Q: The target is cysteine dioxygenase from Phycisphaerae: MVEEHLDLDGLRAELNRYPDGTPMDVLNGLLQRVQVSCEDVASSISFGDEEYERNPICSGPGWELVCICWRPGQTSPVHDHRGSGCGILVLRGTLTETVFETTSDGPMAKTGSRDLHQGEICASHDDDIHRIENAGEENLVTLHVYTPPLRDVRLFDAATGAVRPLTYDHVTGRPIYSVTG

The starting minibinder is: SREEELKRLKEEAQRLNDMMEKVKAEIQKTEEGSEEDIKLRKIYKELRDAYDKVDKKIMEMLFN

Modelled complex:
Amino acid sequence: MVEEHLDLDGLRAELNRYPDGTPMDVLNGLLQRVQVSCEDVASSISFGDEEYERNPICSGPGWELVCICWRPGQTSPVHDHRGSGCGILVLRGTLTETVFETTSDGPMAKTGSRDLHQGEICASHDDDIHRIENAGEENLVTLHVYTPPLRDVRLFDAATGAVRPLTYDHVTGRPIYSVTG
Amino acid sequence: SREEELKRLKEEAQRLNDMMEKVKAEIQKTEEGSEEDIKLRKIYKELRDAYDKVDKKIMEMLFN
């Protein structure tokens, strides 16, 4: 069916057309058409006490969907999405994004900040460095599309510019650490 | 040593993550809303919370 709006099944069908990853202009256009609510992903909504909660929903060739839940005050580290484009749709609450750039002196520079409200979207290239946070008083629920699926990120210490690579487990949404040392 | 402590923390995080994967697989075999589903989801949350505490320590050591 040729519709201007996409439910989750429609979004997955469109993403499947790009097994090597969805071009960012296409991803942005798709997200503008998505009509998905918290009810549509209710089984994947879970909040953590210590940190924001990454809740994988499903994946396919060239993409993965993750529901991320943030209590008031919870924040991501400063990070990029090495090798993957990232699209974000706010399902509930208000998302605050801060954008960073590296410098030659160590400390990173903030280069932008914005709020996204329910129904709003943003898209980030793989080398964009940002921090996502719930600076509001209500719970934040966001839908993330990674294309290709998120494998590696770089975490940044904004005060020093120190960088640490990290790989995520697609089942748990948690970092994978080497057991061999 | 610092290297030995970091290795210990990473091994613990991986152990907890492996347990989380196993519990999640059992949840998927269980009828949603059943007594066993509720029990398994509670176990998963406890493992997740424990993992997150260990991961926080790892991150502090990596950037401090």

A: All structures and outcomes here come from computational prediction, not from measurement.

Q: Binder Asp49 has no steady target contact. What is the binding consequence of p.Asp49Asn?

A: Predicted binding is enhanced, so this variant becomes the reference, the design that further substitutions build on. Asn49, in helix 2, only grazes target Glu53. The gain may be indirect, as binder Asn17 and Met20 pick up contacts with target Arg174.

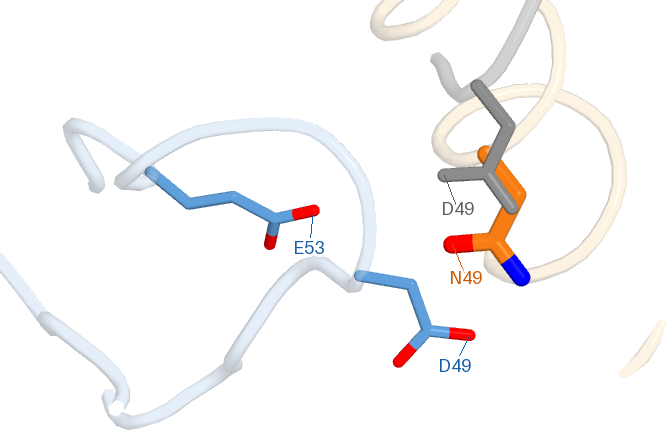
Binder p.Asp49Asn, with the old side chain gray, the new one orange, and target Asp49 and Glu53 blue. Dashes in these pictures mark polar contacts in a single prediction; only those that persist from model to model count as bonds in the text.

Q: Binder Glu21 touches target Thr172 and salt-bridges Arg174, while binder Leu62 makes a backbone hydrogen bond to target Arg164. Does p.Glu21Arg with p.Leu62Met help or harm?

A: It harms predicted binding. Arg21 pairs with target Asp169 and Met62 rests against Arg164, but several contacts with target Arg174 disappear. Neither substitution can be blamed alone.

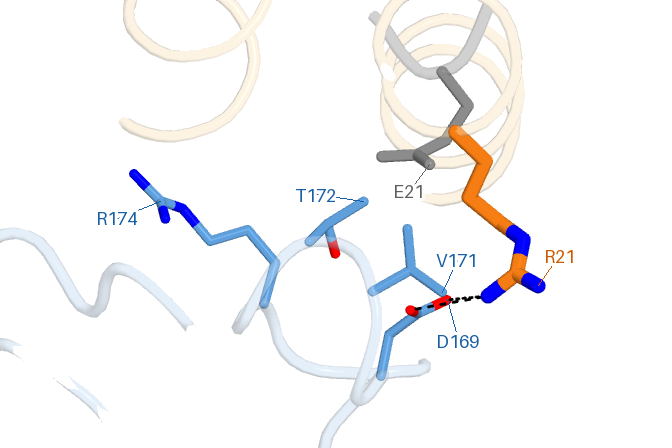
Binder p.Glu21Arg with target Asp169, Val171, Thr172 and Arg174.

Q: Binder Lys10 lies against target Tyr177, and binder Asp52 sits among target Glu50, Glu51 and Glu53. Is binding impaired by p.Lys10Met with p.Asp52Gly?

A: No, it is predicted to be preserved, and the reference stands. Met10 keeps the tyrosine contact, while Gly52 hardly reaches the glutamates. Any relief of charge repulsion brings no net gain here.

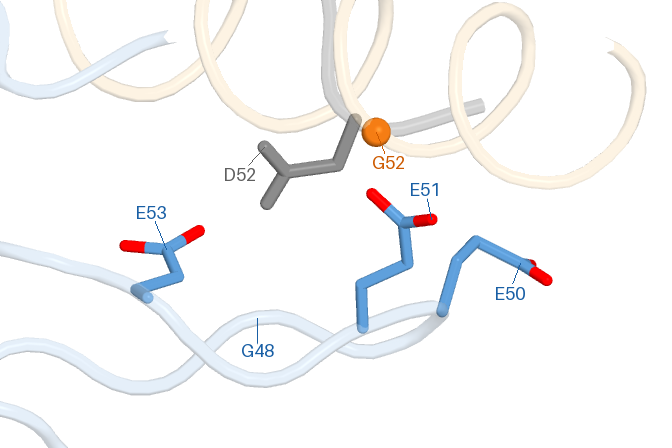
Binder p.Asp52Gly with target Glu50, Glu51 and Glu53.

Q: What does p.Lys10Met do alone, at that same contact with target Tyr177?

A: Modelled binding is essentially unaltered. Methionine also leans on the ring, suggesting that this contact does not need lysine's charge.

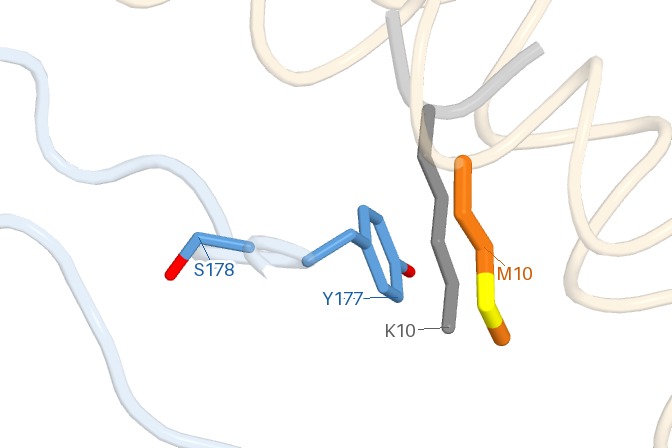
Binder p.Lys10Met with target Tyr177 and Ser178.

Q: Binder Asp55 hydrogen-bonds to target Tyr177 and presses against the like-charged Glu51. Does p.Asp55Asn help or harm?

A: It harms greatly in the prediction, leaving no reliable binding pose. Asparagine is similar in size but neutral, so the carboxylate may matter as an acceptor for the tyrosine's hydroxyl.

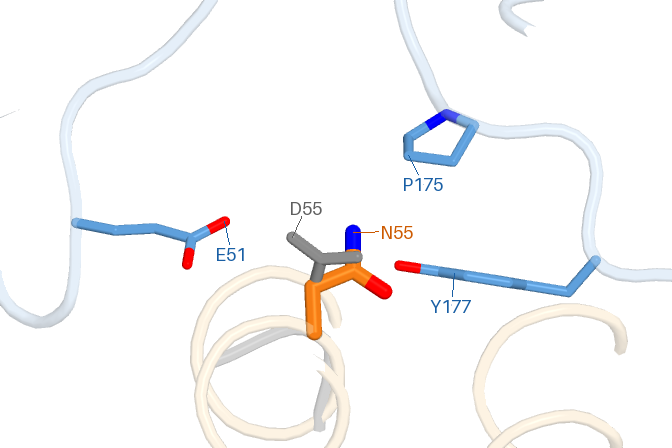
Binder p.Asp55Asn, laid onto the reference pose, with target Glu51, Pro175 and Tyr177.

Q: Binder Ile58 also touches target Tyr177. Is binding impaired by p.Ile58Tyr?

A: Yes, predicted binding is severely impaired, and the binder cannot be placed with confidence. A bulky ring may not fit the space isoleucine fills.

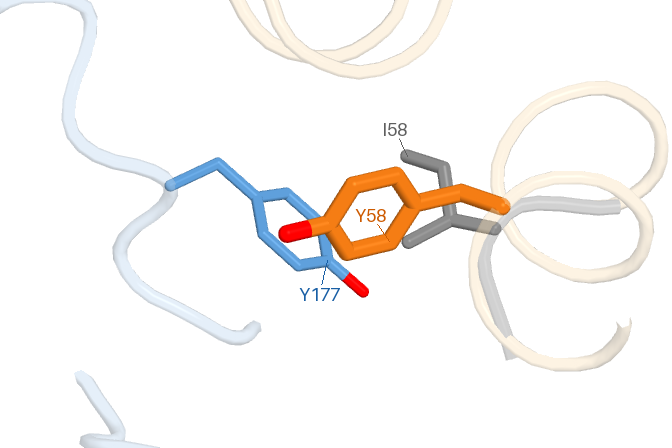
Binder p.Ile58Tyr, laid onto the reference pose, with target Tyr177.

Q: Summarise the effect of p.Asp55Met with p.Ile58Met, which replaces both of those partners of target Tyr177.

A: Computed binding is sharply reduced, with no dependable pose. Losing the aspartate's hydrogen bond is a plausible cause, though the two effects are not separated.

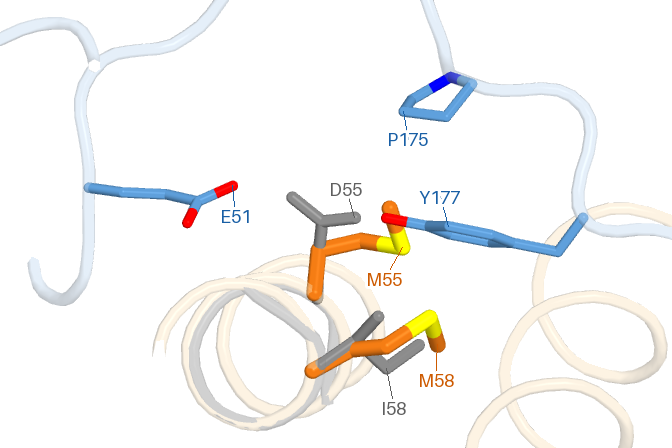
Binder p.Asp55Met and p.Ile58Met, laid onto the reference pose, with target Glu51, Pro175 and Tyr177.

Q: Binder Gln14 only brushes target Tyr177, as binder Tyr44 does target Arg174. Does p.Gln14Arg with p.Tyr44Arg help or harm?

A: It is predicted to do great harm, and the docking becomes uncertain. Added positive charge near target Arg174 could contribute, but such light original contacts do not explain the loss.

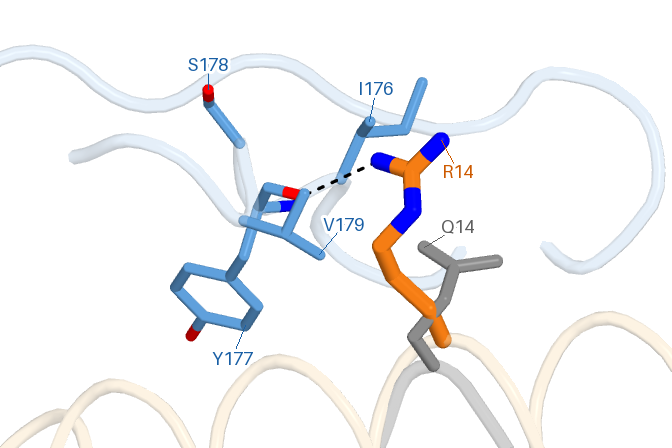
Binder p.Gln14Arg with target Ile176, Tyr177, Ser178 and Val179.

Q: Is binding impaired by p.Asp55Lys, where the binder's aspartate sits by target Glu51 and bonds to Tyr177?

A: Yes, heavily in the model, with no trustworthy pose. Lysine could complement Glu51 but cannot accept a hydrogen bond, again suggesting that the link to Tyr177 matters more.

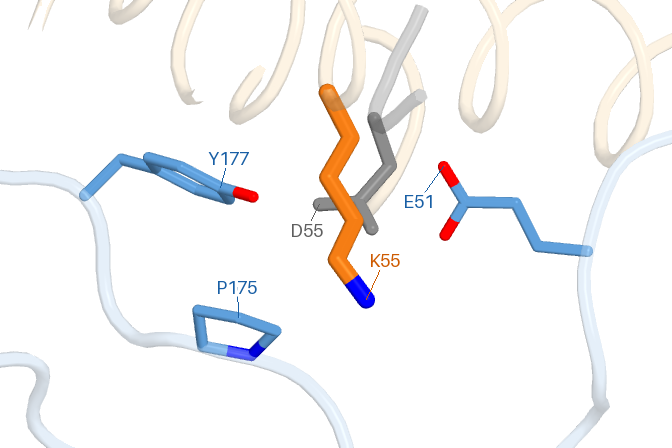
Binder p.Asp55Lys with target Glu51, Pro175 and Tyr177.

Q: Binder Phe63 nestles against target Leu155, Phe156, Asp157, Ala162, Val163 and Arg164. What follows from p.Phe63His?

A: Expected binding is greatly reduced, and no convincing complex forms. Histidine is smaller and more polar, so it probably covers this patch poorly.

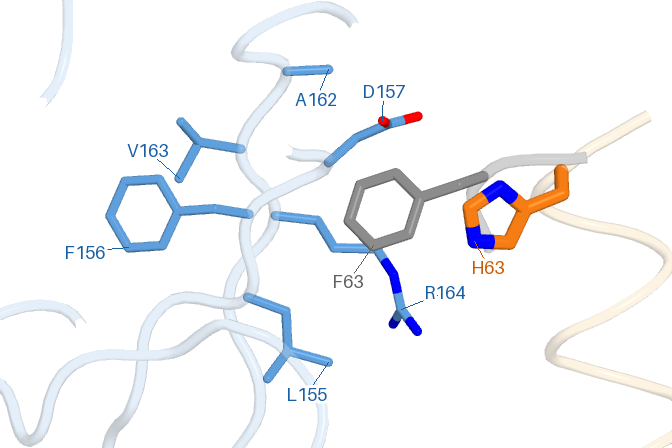
Binder p.Phe63His with target Leu155 to Asp157 and Ala162 to Arg164.

Q: Binder Lys10 touches target Tyr177, while binder Lys56 salt-bridges target Glu50 and makes a backbone hydrogen bond to Glu51. Does p.Lys10Trp with p.Lys56Arg help or harm?

A: It harms predicted binding badly, leaving the pose unresolved. Tryptophan's bulk or arginine's different geometry could be responsible.

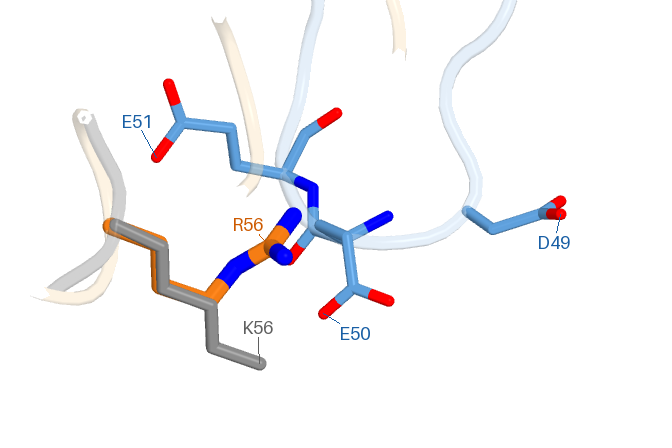
Binder p.Lys56Arg, laid onto the reference pose, with target Asp49, Glu50 and Glu51.

Q: Binder Arg48 salt-bridges target Glu53 and hydrogen-bonds to Asn55 and the Arg54 backbone. It lies near target Arg174, which binder Tyr51 touches. Is binding impaired by p.Arg48Gln with p.Tyr51Phe?

A: Not at all; predicted binding is enhanced, and this becomes the reference. Gln48 hydrogen-bonds to target Ser46 and Asn55, while Phe51 lies against target Arg174 and Pro175. Less repulsion from Arg174 and better nonpolar packing may each contribute.

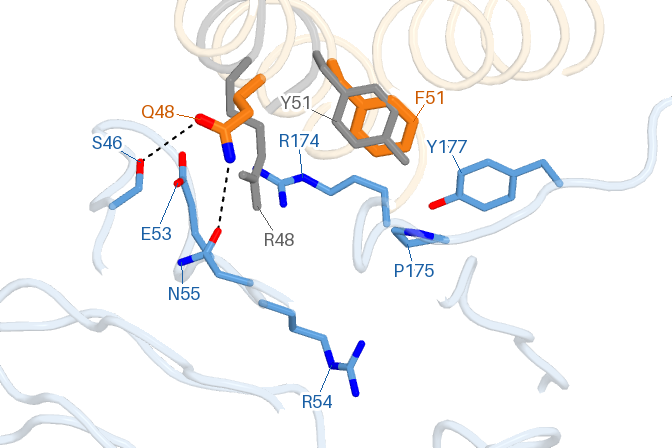
Binder p.Arg48Gln and p.Tyr51Phe with target Ser46, Glu53, Asn55, Arg174 and Pro175.

Q: Binder Leu62 now rests on target Arg164 as well as making its backbone hydrogen bond. What is the consequence of p.Leu62Met alone?

A: Predicted binding is about the same, so leucine stays. Methionine keeps both contacts and appears to be an equivalent nonpolar partner.

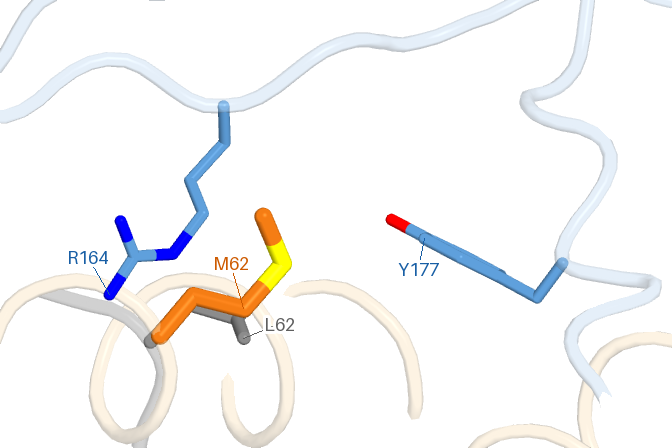
Binder p.Leu62Met with target Arg164 and Tyr177.

Q: Binder Lys10 contacts target Tyr177 and Val179, and binder Met59 contacts target Leu155 and Leu166. Does p.Lys10Met with p.Met59Ile help or harm?

A: It harms modelled binding. Met10 retains only Tyr177, and Ile59 only Leu155. Since p.Lys10Met was neutral earlier, the shorter, branched isoleucine is the likelier cause, although the reference has since changed.

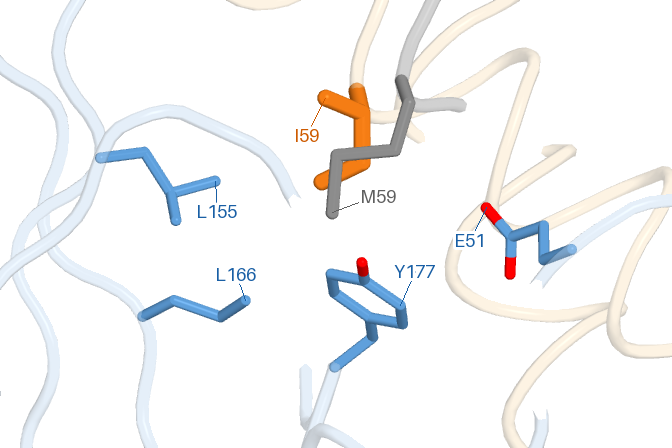
Binder p.Met59Ile with target Leu155, Leu166 and Tyr177.

Q: Binder Glu21 now touches target Asp169 and Val171. Binder Asp52 salt-bridges target Arg174 but lies near Glu51 and Glu53. Is binding impaired by p.Glu21Arg with p.Asp52Gly?

A: No, it is predicted to be enhanced, and both substitutions join the reference. Arg21 salt-bridges target Asp169 and touches Val171 and Thr172, while Gly52 skims target Glu50 and Glu51. Removing two acids from acidic surroundings probably helps. Each substitution appeared earlier in a variant without a gain, so the benefit seems to depend on the pairing or the background.

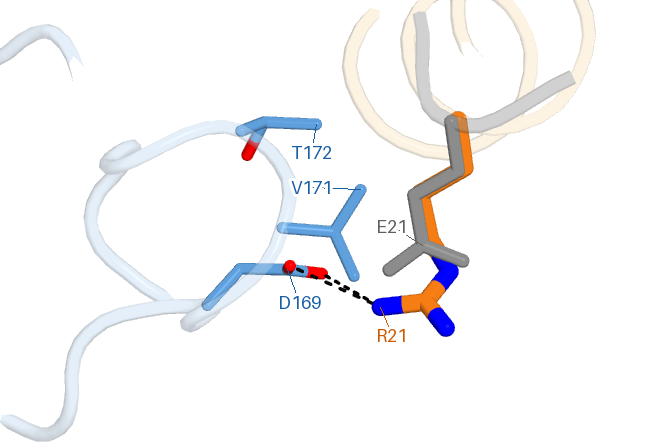
Binder p.Glu21Arg with target Asp169, Val171 and Thr172.

Q: Binder Lys24 touches target Val171 and hydrogen-bonds to its backbone, while binder Arg41 grazes target Ser43. Summarise the effect of p.Lys24Trp with p.Arg41Leu.

A: Computed binding is greatly reduced. Trp24 still meets Val171 but lacks the hydrogen bond, and Leu41 makes no lasting target contact. The lost bond may matter, though neither substitution is isolated.

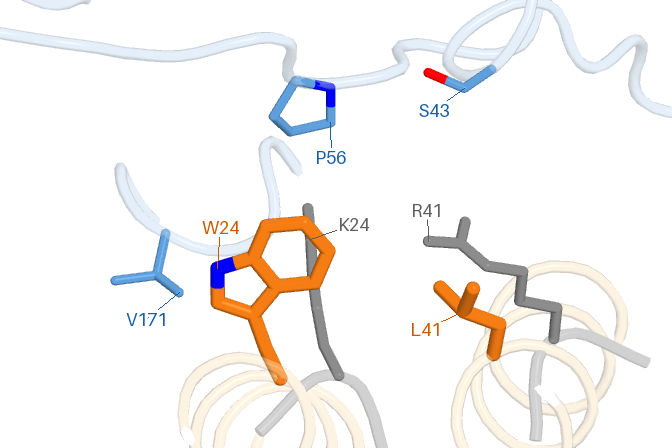
Binder p.Lys24Trp and p.Arg41Leu with target Ser43, Pro56 and Val171.

Q: Binder Met20 lies across target Thr172 and Arg174, and binder Lys24 has that bond to target Val171. Does p.Met20Thr with p.Lys24Val help or harm?

A: It harms predicted binding. Thr20 reaches only Thr172, and Val24 touches target Pro56 and Val171 without the hydrogen bond. Shorter side chains may lack the reach needed at either position.

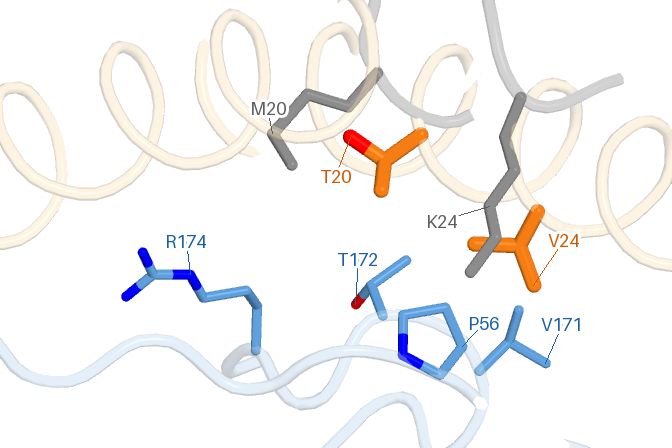
Binder p.Met20Thr and p.Lys24Val with target Pro56, Val171, Thr172 and Arg174.

Q: Which design is best overall?

A: The one carrying p.Glu21Arg, p.Arg48Gln, p.Asp49Asn, p.Tyr51Phe and p.Asp52Gly. It is predicted to bind far better than the start, with a confidently modelled interface.

Its sequence is: SREEELKRLKEEAQRLNDMMRKVKAEIQKTEEGSEEDIKLRKIYKELQNAFGKVDKKIMEMLFN

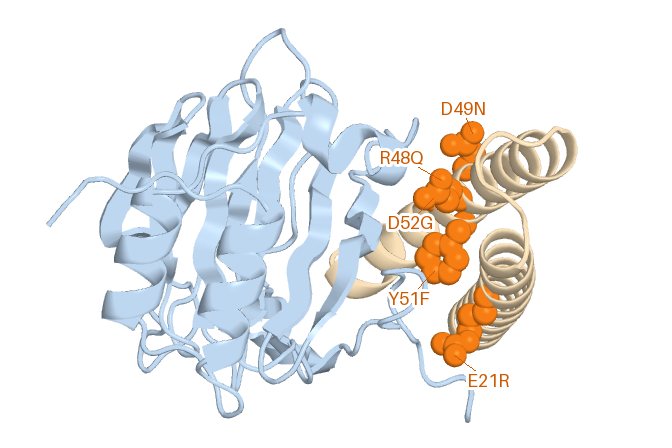
The whole final complex, with the target pale blue, the binder pale orange, and side chains that differ from the start as orange spheres.

Q: What does this target want from a binder?

A: The predictions favor keeping two anchors. One surrounds target Tyr177, with binder Asp55 as a hydrogen-bond partner and the compact, nonpolar Ile58 alongside. The other sets binder Phe63 against target Leu155, Asp157 and Arg164, supported by methionine at 59 and leucine or methionine at 62.

On binder helix 1, they favor long side chains facing target Asp169 to Arg174: Met20 for packing, Arg21 for a salt bridge and Lys24 for a bond to the backbone, with Asn17 adding hydrogen bonds. On helix 2, they favor neutral residues between the target's acidic loop and its Arg174, namely binder Gln48, Asn49, Phe51 and Gly52. Of the five retained substitutions, only p.Asp49Asn has its benefit shown alone.

They argue against replacing binder Asp55, putting a bulky ring at 58 or making 63 more polar. Less certainly, because the evidence comes from paired substitutions, they also disfavor nonpolar residues at 24, isoleucine at 59, arginines at 14 and 44, and tryptophan at 10 combined with arginine at 56.